The target is a transposase family protein from Brevibacillus choshinensis, possibly a single domain of it: MDNAIIQTIPPHQCPNCGNKKFHKTEKKIQYFQALVGAEVIFVEVQRRRYRCSGCQSKIWDRVSGACSYKKKTDGLVQWERRHETGKETRKKERIR

The starting binder is an antibody Fv, with VH and VL each numbered sequentially: VH: QVQLVQSGAEVKKPGSSVKVSCKASGGSFRNKAFSWVRQAPGQGLEWMGSINTIYGIINYAQKFQGRVTITADESTSTAYMELSSLRSEDTAVYYCARQHKIIFLHWGQGTLVTVSS VL: DIQMTQSPSSVSASVGDRVTITCRASQGVGLFLNWYQQKPGKAPKLLIYAVFKLQSGVPSRFSGSGSGTDFTLTISSLQPEDFATYYCQQVLYGITFGQGTKVEIK

In silico complex, binder last:
């Protein structure tokens, strides 16, 4: 697959100085979890870092529809919140 | 060759419940999620929920949360969907489908559930 | 909730025609987008997954394209067996199907 399944979004405006022009810098590979129906799949996401042309601040792209800190899609995070004791709840529901 | 065979058509009164079964043969029941999708006459497809017994995940569409119960019996390779408090707008063909990663690859033949007074 | 809107609702076409069906998501779904074919009285059949990947056994006249919110299914030369209803499906935020596009004989 030439494109990542989870899309990344370049910075629009520098949060430090407001400039809208950036230079691409380093990349990194991250693995995210996505909930699709009742399957959790692992998705490789190529992240891109940028440098602001105005103030030289460095900023990573954003990951569309996902929490980059948790490395989980919003759908999986929302499912986990509805099932606060997720391990115990999933275990009980499976037994049913 | 994977086959999904669903229980037969049902006629139900408003306020009652229906339980549709989906028996899988040919292939591993345990390694895949099963999903339930319904289709009202002349209408599109609507996902109801999914179950994966290996990971202990049951995921319901928000619209059906509280009315739908999805279960599975690994010993008989059968998934079940029960919909309670039936209304006339629940009249539909109910499909089970076996999920592999992001796709619904194998589908049952569908079960017509008619809700009428 | 994600809405999936297909256009057109129906297409009247002849054998040999190029048919294009579009699907628009109310928010970006990345490559979590599939296409299904359904004939009357039958369960849906997978055609395309992850936007552009052709499922095994599906003729090469079917192709998919798009990204983000806008996606397209193309039938390059319509055959008699292609008269059916087509559904897009997003799988990133729950699971939502488009309302369908019926391809009919002209």
């Amino acid at each position: 697959m030439d494109n990542a399944i989870i899309q990344t979004i370049p910075p629009h405006q520098c949060p430090n100085c407001g400039n809208k022009k950036f230079h691409k810098t380093e990349k990194k590979i991250q693995y995210f979890q996505a909930l699709v129906g009742a399957e959790v799949i692992f998705v490789e996401v190529q992240r891109r870092r940028y440098r602001c042309s105005g103030c030289q601040s460095k900023i990573w792209d954003r990951v569309s529809g996902a929490c980059s800190y948790k490395k989980k899609t919003d759908g999986l995070v929302q499912w986990e919140r509805r099932h606060e004791t997720g391990k115990e709840t999933r275990k009980k529901e499976r037994i049913r | 060759q994977v086959q999904l065979v669903q229980s037969g058509a049902e006629v139900k009164k408003p306020g009652s419940s229906v339980k549709v079964s989906c028996k899988a043969s040919g292939g591993s029941f345990r390694n895949k999620a099963f999903s339930w999708v319904r289709q009202a006459p002349g209408q599109g497809l609507e996902w109801m929920g999914s179950i994966n017994t290996i990971y202990g995940i049951i995921n319901y569409a928000q619209k059906f949360q509280g009315r739908v119960t999805i279960t599975a019996d690994e010993s008989t390779s059968t998934a079940y969907m029960e919909l309670s408090s039936l209304r006339s707008e629940d009249t539909a063909v109910y499909y089970c489908a076996r999920q592999h990663k992001i796709i619904f690859l194998h589908w049952g033949q569908g079960t017509l559930v008619t809700v009428s007074s | 909730d994600i809405q999936m809107t297909q256009s057109p609702s129906s297409v009247s076409a002849s054998v040999g025609d190029r048919v294009t069906i579009t699907c628009r998501a109310s928010q970006g779904v990345g490559l979590f987008l599939n296409w299904y074919q359904q004939k009357p009285g039958k369960a849906p059949k997978l055609l395309i997954y992850a936007v552009f990947k052709l499922q095994s056994g599906v003729p090469s006249r079917f192709s998919g394209s798009g990204s983000g919110t806008d996606f397209t299914l193309t039938i390059s030369s319509l055959q008699p067996e292609d008269f059916a209803t087509y559904y897009c499906q997003q799988v990133l935020y729950g699971i939502t199907f488009g309302q369908g596009t019926k391809v009919e004989i002209k």

All complexes here are computer models, and the binding outcomes drawn from them are predictions, not measurements.

What does VL F32V do to the starting design? This CDR-L1 phenylalanine lies against the target's hydrophobic I5, I6, A34 and V36.

The mutant is a better predicted binder and becomes the running best. The valine touches just target A4, and several other contacts lapse: VH I102 with target V36, VL L31 with A4, and VL L92 with T73. The contacts do not explain the gain.

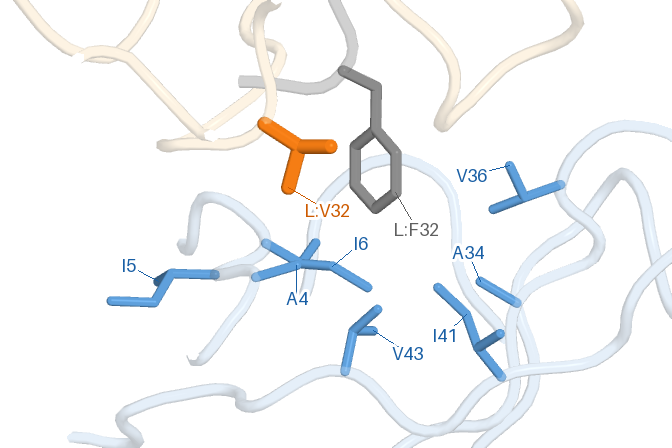
VL F32V beside target A4, I5, I6, A34 and V36, with the old side chain gray, the new one orange and target residues blue. Here and below, any dashes link polar atoms that lie close in one sampled model; only those that persist from model to model count as bonds in the text.

How does the running best respond to VH L105D with VL G30N/L31N/L92F? VH L105, in CDR-H3, has no lasting contact with the target. In CDR-L1, G30 grazes target I5, while L31 rests on it and shares a backbone hydrogen bond with it. L92, in CDR-L3, only brushes the hydrophobic patch around target I6 and V36.

By the model, this mutant is more likely to bind, and all four mutations carry forward. VL N30 meets target I6 and hydrogen-bonds to S64 and the backbones of Q7 and S64. VL N31 keeps the hold on I5, touches Q7 and adds a bond to the A4 backbone. VL F92 reaches I6, G65 and T73, while VL Y93 loses G65 and VH D105 stays out of contact. Asparagine amides plausibly suit the exposed backbone of these target loops, though no single mutation can take the credit.

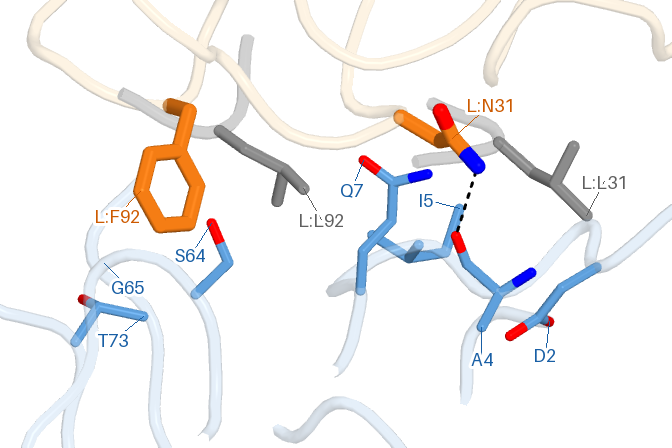
VL L92F and L31N near target A4, I5, Q7, S64, G65 and T73.

What comes of VL N31D/F52L/V91A/F92W? N31 hydrogen-bonds to the target backbone at A4 and I5, and F52, in CDR-L2, touches target N3. In CDR-L3, V91 sits against target V36, and F92 against I6, G65 and T73.

The result is a far poorer predicted binder, so the running best stands. The model cannot place the mutant reliably on the target. Aspartate lacks asparagine's side-chain hydrogen-bond donor, alanine offers less hydrophobic surface, and tryptophan may be too large, but these possibilities cannot be separated.

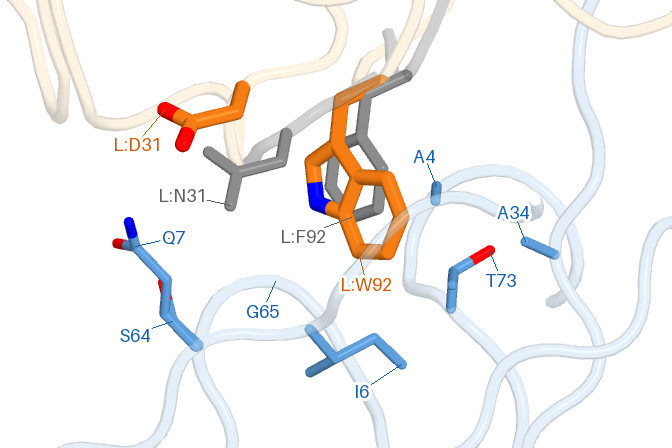
VL F92W and N31D with target A4, I6, Q7, S64, G65 and T73.

What about VL V32F, which restores the original residue? In the running best, this valine touches target I5.

The mutant is a better predicted binder and takes over as the running best. The ring spreads across target A4, I6, A34, V36 and I41. VL N31 gains hydrogen bonds to the backbone of N3 and I5, and VH N59 meets W79, although VL N30 gives up a bond to S64. Since removing this same ring helped earlier, its value seems to depend on its neighbors. The new residues at VL 30, 31 and 92 may let it sit better on the hydrophobic patch.

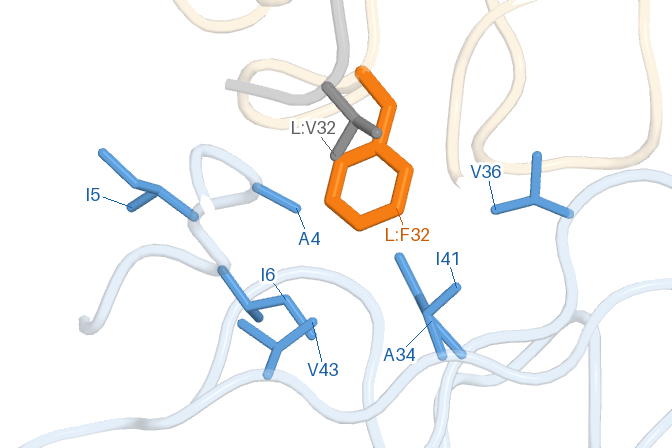
VL V32F among target A4, I5, I6, A34, V36 and I41.

Does VH I58T change the picture? This CDR-H2 isoleucine hydrogen-bonds to target W79 through its backbone.

The mutant is about as likely to bind, by the model, and is not kept. Threonine makes the same bond, which probably explains the tie, since a main-chain contact need not depend on the side chain.

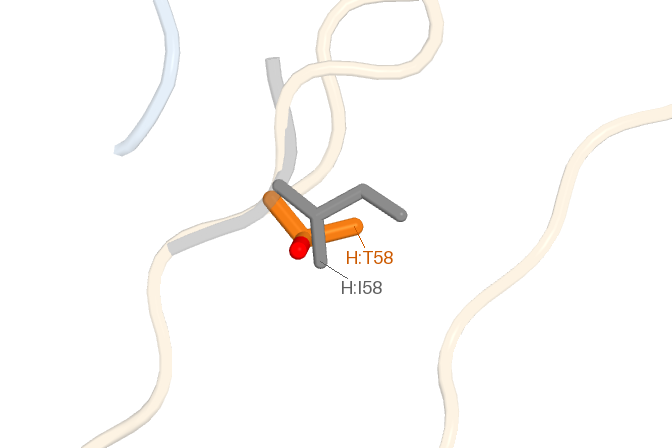
VH I58T, with no target residue near enough to be drawn.

Where does VL N31S/F32H/V91M/I95E lead? N31 bonds to the backbone of target N3 and I5, and F32 covers the patch around I6 and V36. V91 also touches V36, and I95, in CDR-L3, lies against target G37.

Binding becomes much less likely by the model, and the running best is unchanged. No dependable complex emerges. A more polar ring on the hydrophobic patch and a charge beside G37 are both plausible costs, but neither is tested alone.

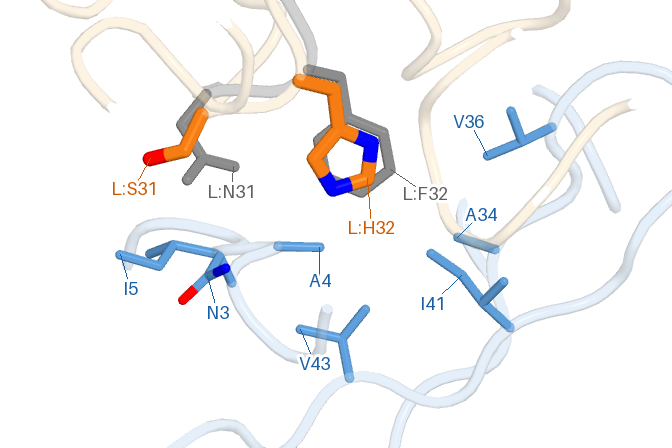
VL F32H and N31S, overlaid on the earlier design's pose, near target N3, A4, I5, A34, V36 and I41.

What is the effect of VH Y55L? This CDR-H2 tyrosine makes no persistent contact with the target.

It yields an essentially equal predicted binder, and the tyrosine stays. The leucine reaches target E39 and V40, and VH Q99 picks up E39 as well. These added contacts apparently contribute little.

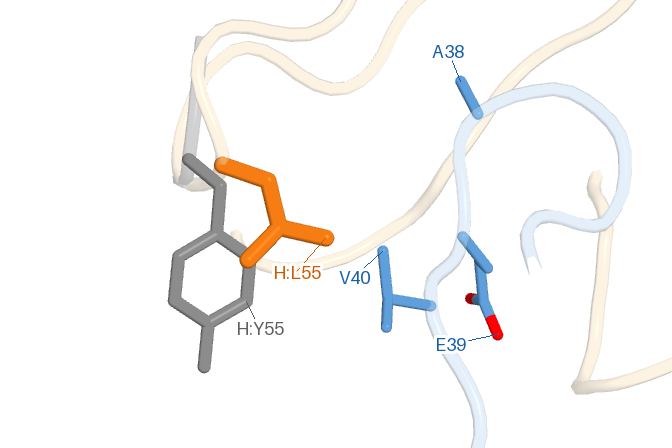
VH Y55L next to target A38, E39 and V40.

How does VH K101W fare together with VL N30L/F32W/K53W? K101, in CDR-H3, touches target M1 and bonds to E39 through its backbone. VL N30 meets I6 and bonds to the backbone of Q7 and S64, F32 covers the hydrophobic patch, and K53, in CDR-L2, touches N3.

This mutant is a much poorer predicted binder and is set aside, although it has plenty of contacts. VH W101 meets target A4 and I41. VL W32 covers much of the patch and bonds to the I5 backbone, L30 touches I6 and Q7, W53 keeps N3, and Y93 gains D74, G75 and Q78. However, the hydrogen bonds from VL 30 and VH 101 disappear, and VL F92 loses I6 and T73. The extra bulk may shift the binder away from a better fit, with no one mutation clearly responsible.

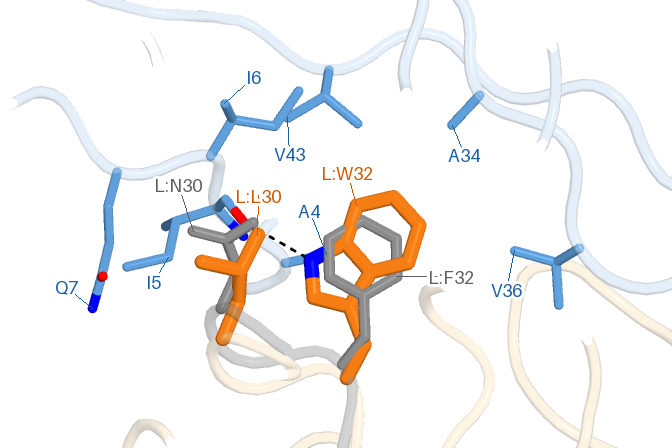
VL F32W and N30L with target A4, I5, I6, Q7, A34, V36 and V43.

What happens with VH A33W/I57W and VL A50T/F92N? VH A33, in CDR-H1, sits against target A38, and I57, in CDR-H2, touches L35, A38 and W79. VL A50, in CDR-L2, skims N3, while F92 contacts I6, G65 and T73.

The model rates this mutant far less likely to bind, and it goes no further. Its position on the target is uncertain. Two tryptophans could crowd the turn around target A38, and asparagine gives up the aromatic surface at VL 92, but either explanation is conjecture.

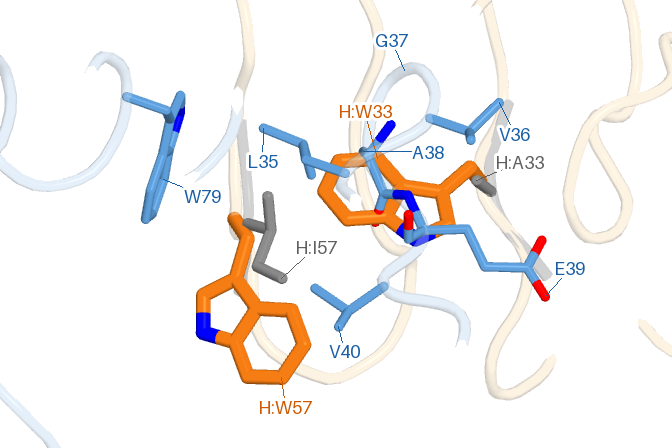
VH I57W and A33W, overlaid on the earlier design's pose, around target L35, G37, A38, E39 and W79.

How does VH K101P behave on its own? The lysine contacts target M1, and its backbone hydrogen-bonds to E39.

This single mutation makes a far poorer predicted binder, so the lysine remains. The model finds no convincing way to dock it. Proline has no backbone NH and restricts loop shape, so it may break the bond to E39 or distort CDR-H3. Losing a positive charge near that glutamate could also matter.

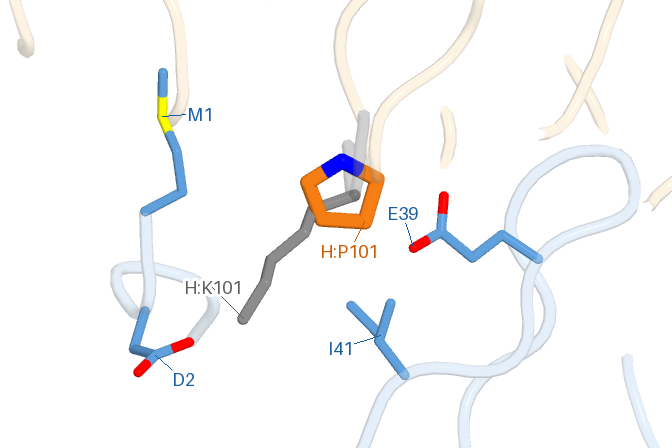
VH K101P, overlaid on the earlier design's pose, near target M1, D2, E39 and I41.

What does VL Y93I bring? This CDR-L3 tyrosine makes only glancing contact with target G65 and D74.

By the model, the mutant is neither more nor less likely to bind, and the running best holds. Isoleucine touches target G75, while neighboring VL F92 loses I6. The gain and loss may offset each other, or both may be minor.

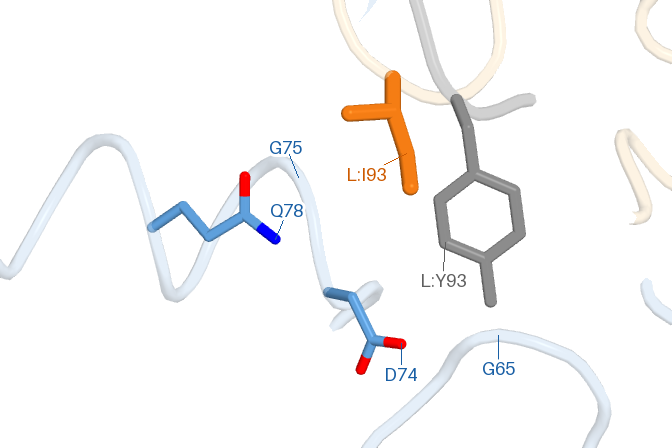
VL Y93I beside target G65, D74, G75 and Q78.

And VL Y93L, replacing the same tyrosine at the fringe of target G65 and D74?

This is a comparable predicted binder too, and it is not adopted. Leucine only grazes target D74, G75 and Q78, and VL F92 again loses I6. Together, the two mutants suggest that position 93 is peripheral and does not need a ring.

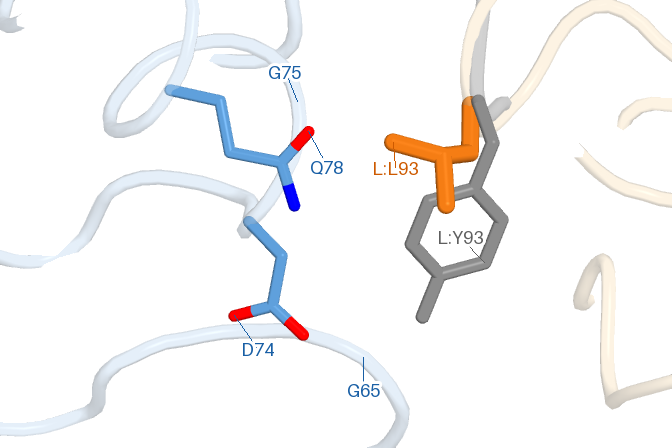
VL Y93L beside target G65, D74, G75 and Q78.

What follows from VH S50H/I57V/K101F with VL F32Y? VH S50, in CDR-H2, lies against target G37 and A38, and I57 touches L35, A38 and W79. K101 contacts M1 and E39, while VL F32 occupies the hydrophobic patch.

The mutant is much less likely to bind, by the model, and is dropped. There is no trustworthy complex to inspect. Histidine might crowd the G37 turn, or tyrosine might bury a hydroxyl among nonpolar residues. This is also another poor outcome with VH K101 replaced, though the causes here remain entangled.

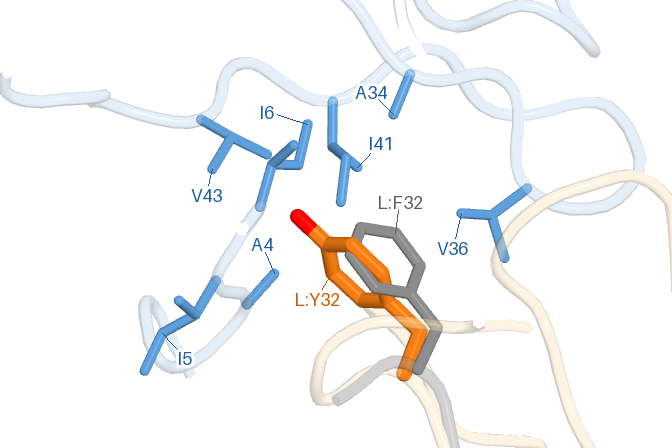
VL F32Y, overlaid on the earlier design's pose, among target A4, I5, I6, A34, V36 and I41.

What does VL V91L do? The valine rests against target V36.

It gives a roughly equivalent predicted binder, and valine is retained. Leucine keeps the V36 contact. VH I102 gains target I5 and V36, and VL N30 recovers its bond to S64, but VL N31 loses bonds to the N3 and I5 backbone, and F32 loses A4. The site seems to absorb a slightly larger aliphatic residue by trading contacts.

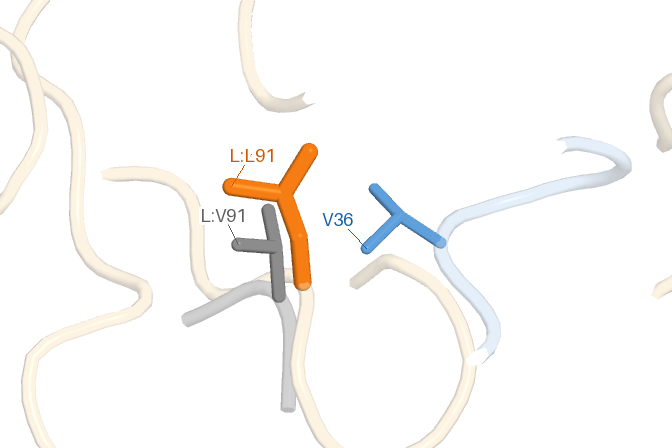
VL V91L beside target V36.

How does VL Y49H compare? This framework tyrosine touches target M1.

The likelihood of binding hardly moves in the model, and the running best stays. Histidine just brushes target M1 and N3, while VL A50 gains contact with N3. The tyrosine's contact with the target's N-terminus therefore looks dispensable.

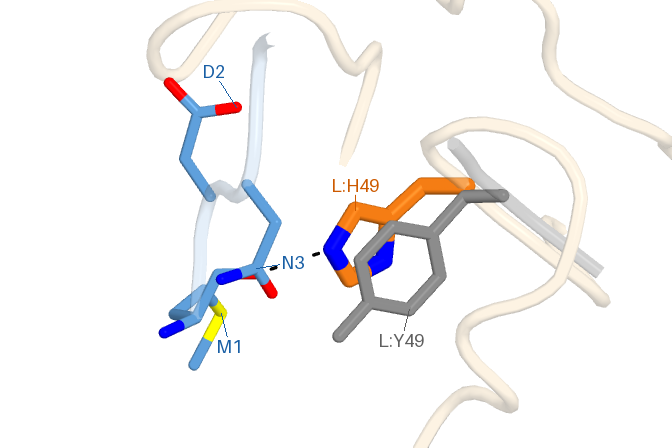
VL Y49H near target M1, D2 and N3.

The best design overall carries VH L105D and VL G30N/L31N/L92F, with VL F32 restored. It is a far better predicted binder than the starting design, and its interface is modeled with confidence.

Its sequence is: VH: QVQLVQSGAEVKKPGSSVKVSCKASGGSFRNKAFSWVRQAPGQGLEWMGSINTIYGIINYAQKFQGRVTITADESTSTAYMELSSLRSEDTAVYYCARQHKIIFDHWGQGTLVTVSS VL: DIQMTQSPSSVSASVGDRVTITCRASQGVNNFLNWYQQKPGKAPKLLIYAVFKLQSGVPSRFSGSGSGTDFTLTISSLQPEDFATYYCQQVFYGITFGQGTKVEIK

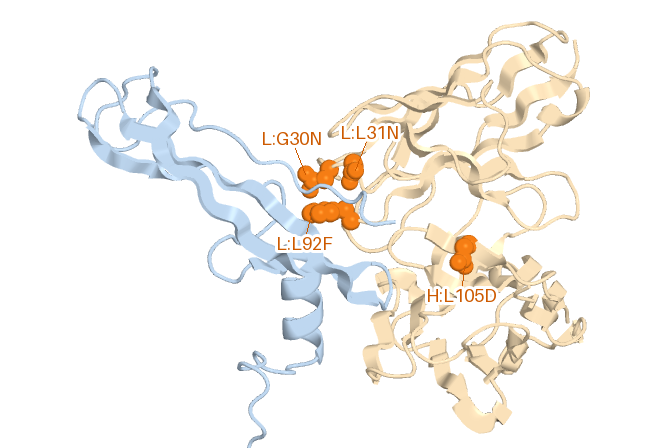
The whole final complex, with the target pale blue, the binder pale orange and side chains that differ from the start shown as orange spheres.

The predictions favor a binder that pairs hydrophobic contact with hydrogen bonds to the target's backbone. In VL, they favor asparagines at 30 and 31 along target N3 to Q7 and S64, and phenylalanine at 92 against I6, G65 and T73, a set that improved the design as a group. With those in place, phenylalanine at VL 32 is preferred to valine over target I6, A34, V36 and I41, and either valine or leucine serves at VL 91.

In VH, the favored design keeps small A33 and S50 against the target's G37–A38 turn, with N52, N59 and Q99 bonding to the backbone from V36 to A38. VH I57, I58 and N59 engage target W79, N59 also bonds to R82, and K101 bonds to E39 through its backbone. VH 55 and 58 and VL 49 and 93 tolerate the substitutions tried, without predicted gain.

The clearest thing to avoid is proline at VH 101. The predictions also disfavor combinations that crowd the central contacts with bulky rings, make the hydrophobic positions polar or replace the CDR-L1 asparagines, although the individual mutations in those sets cannot be judged separately.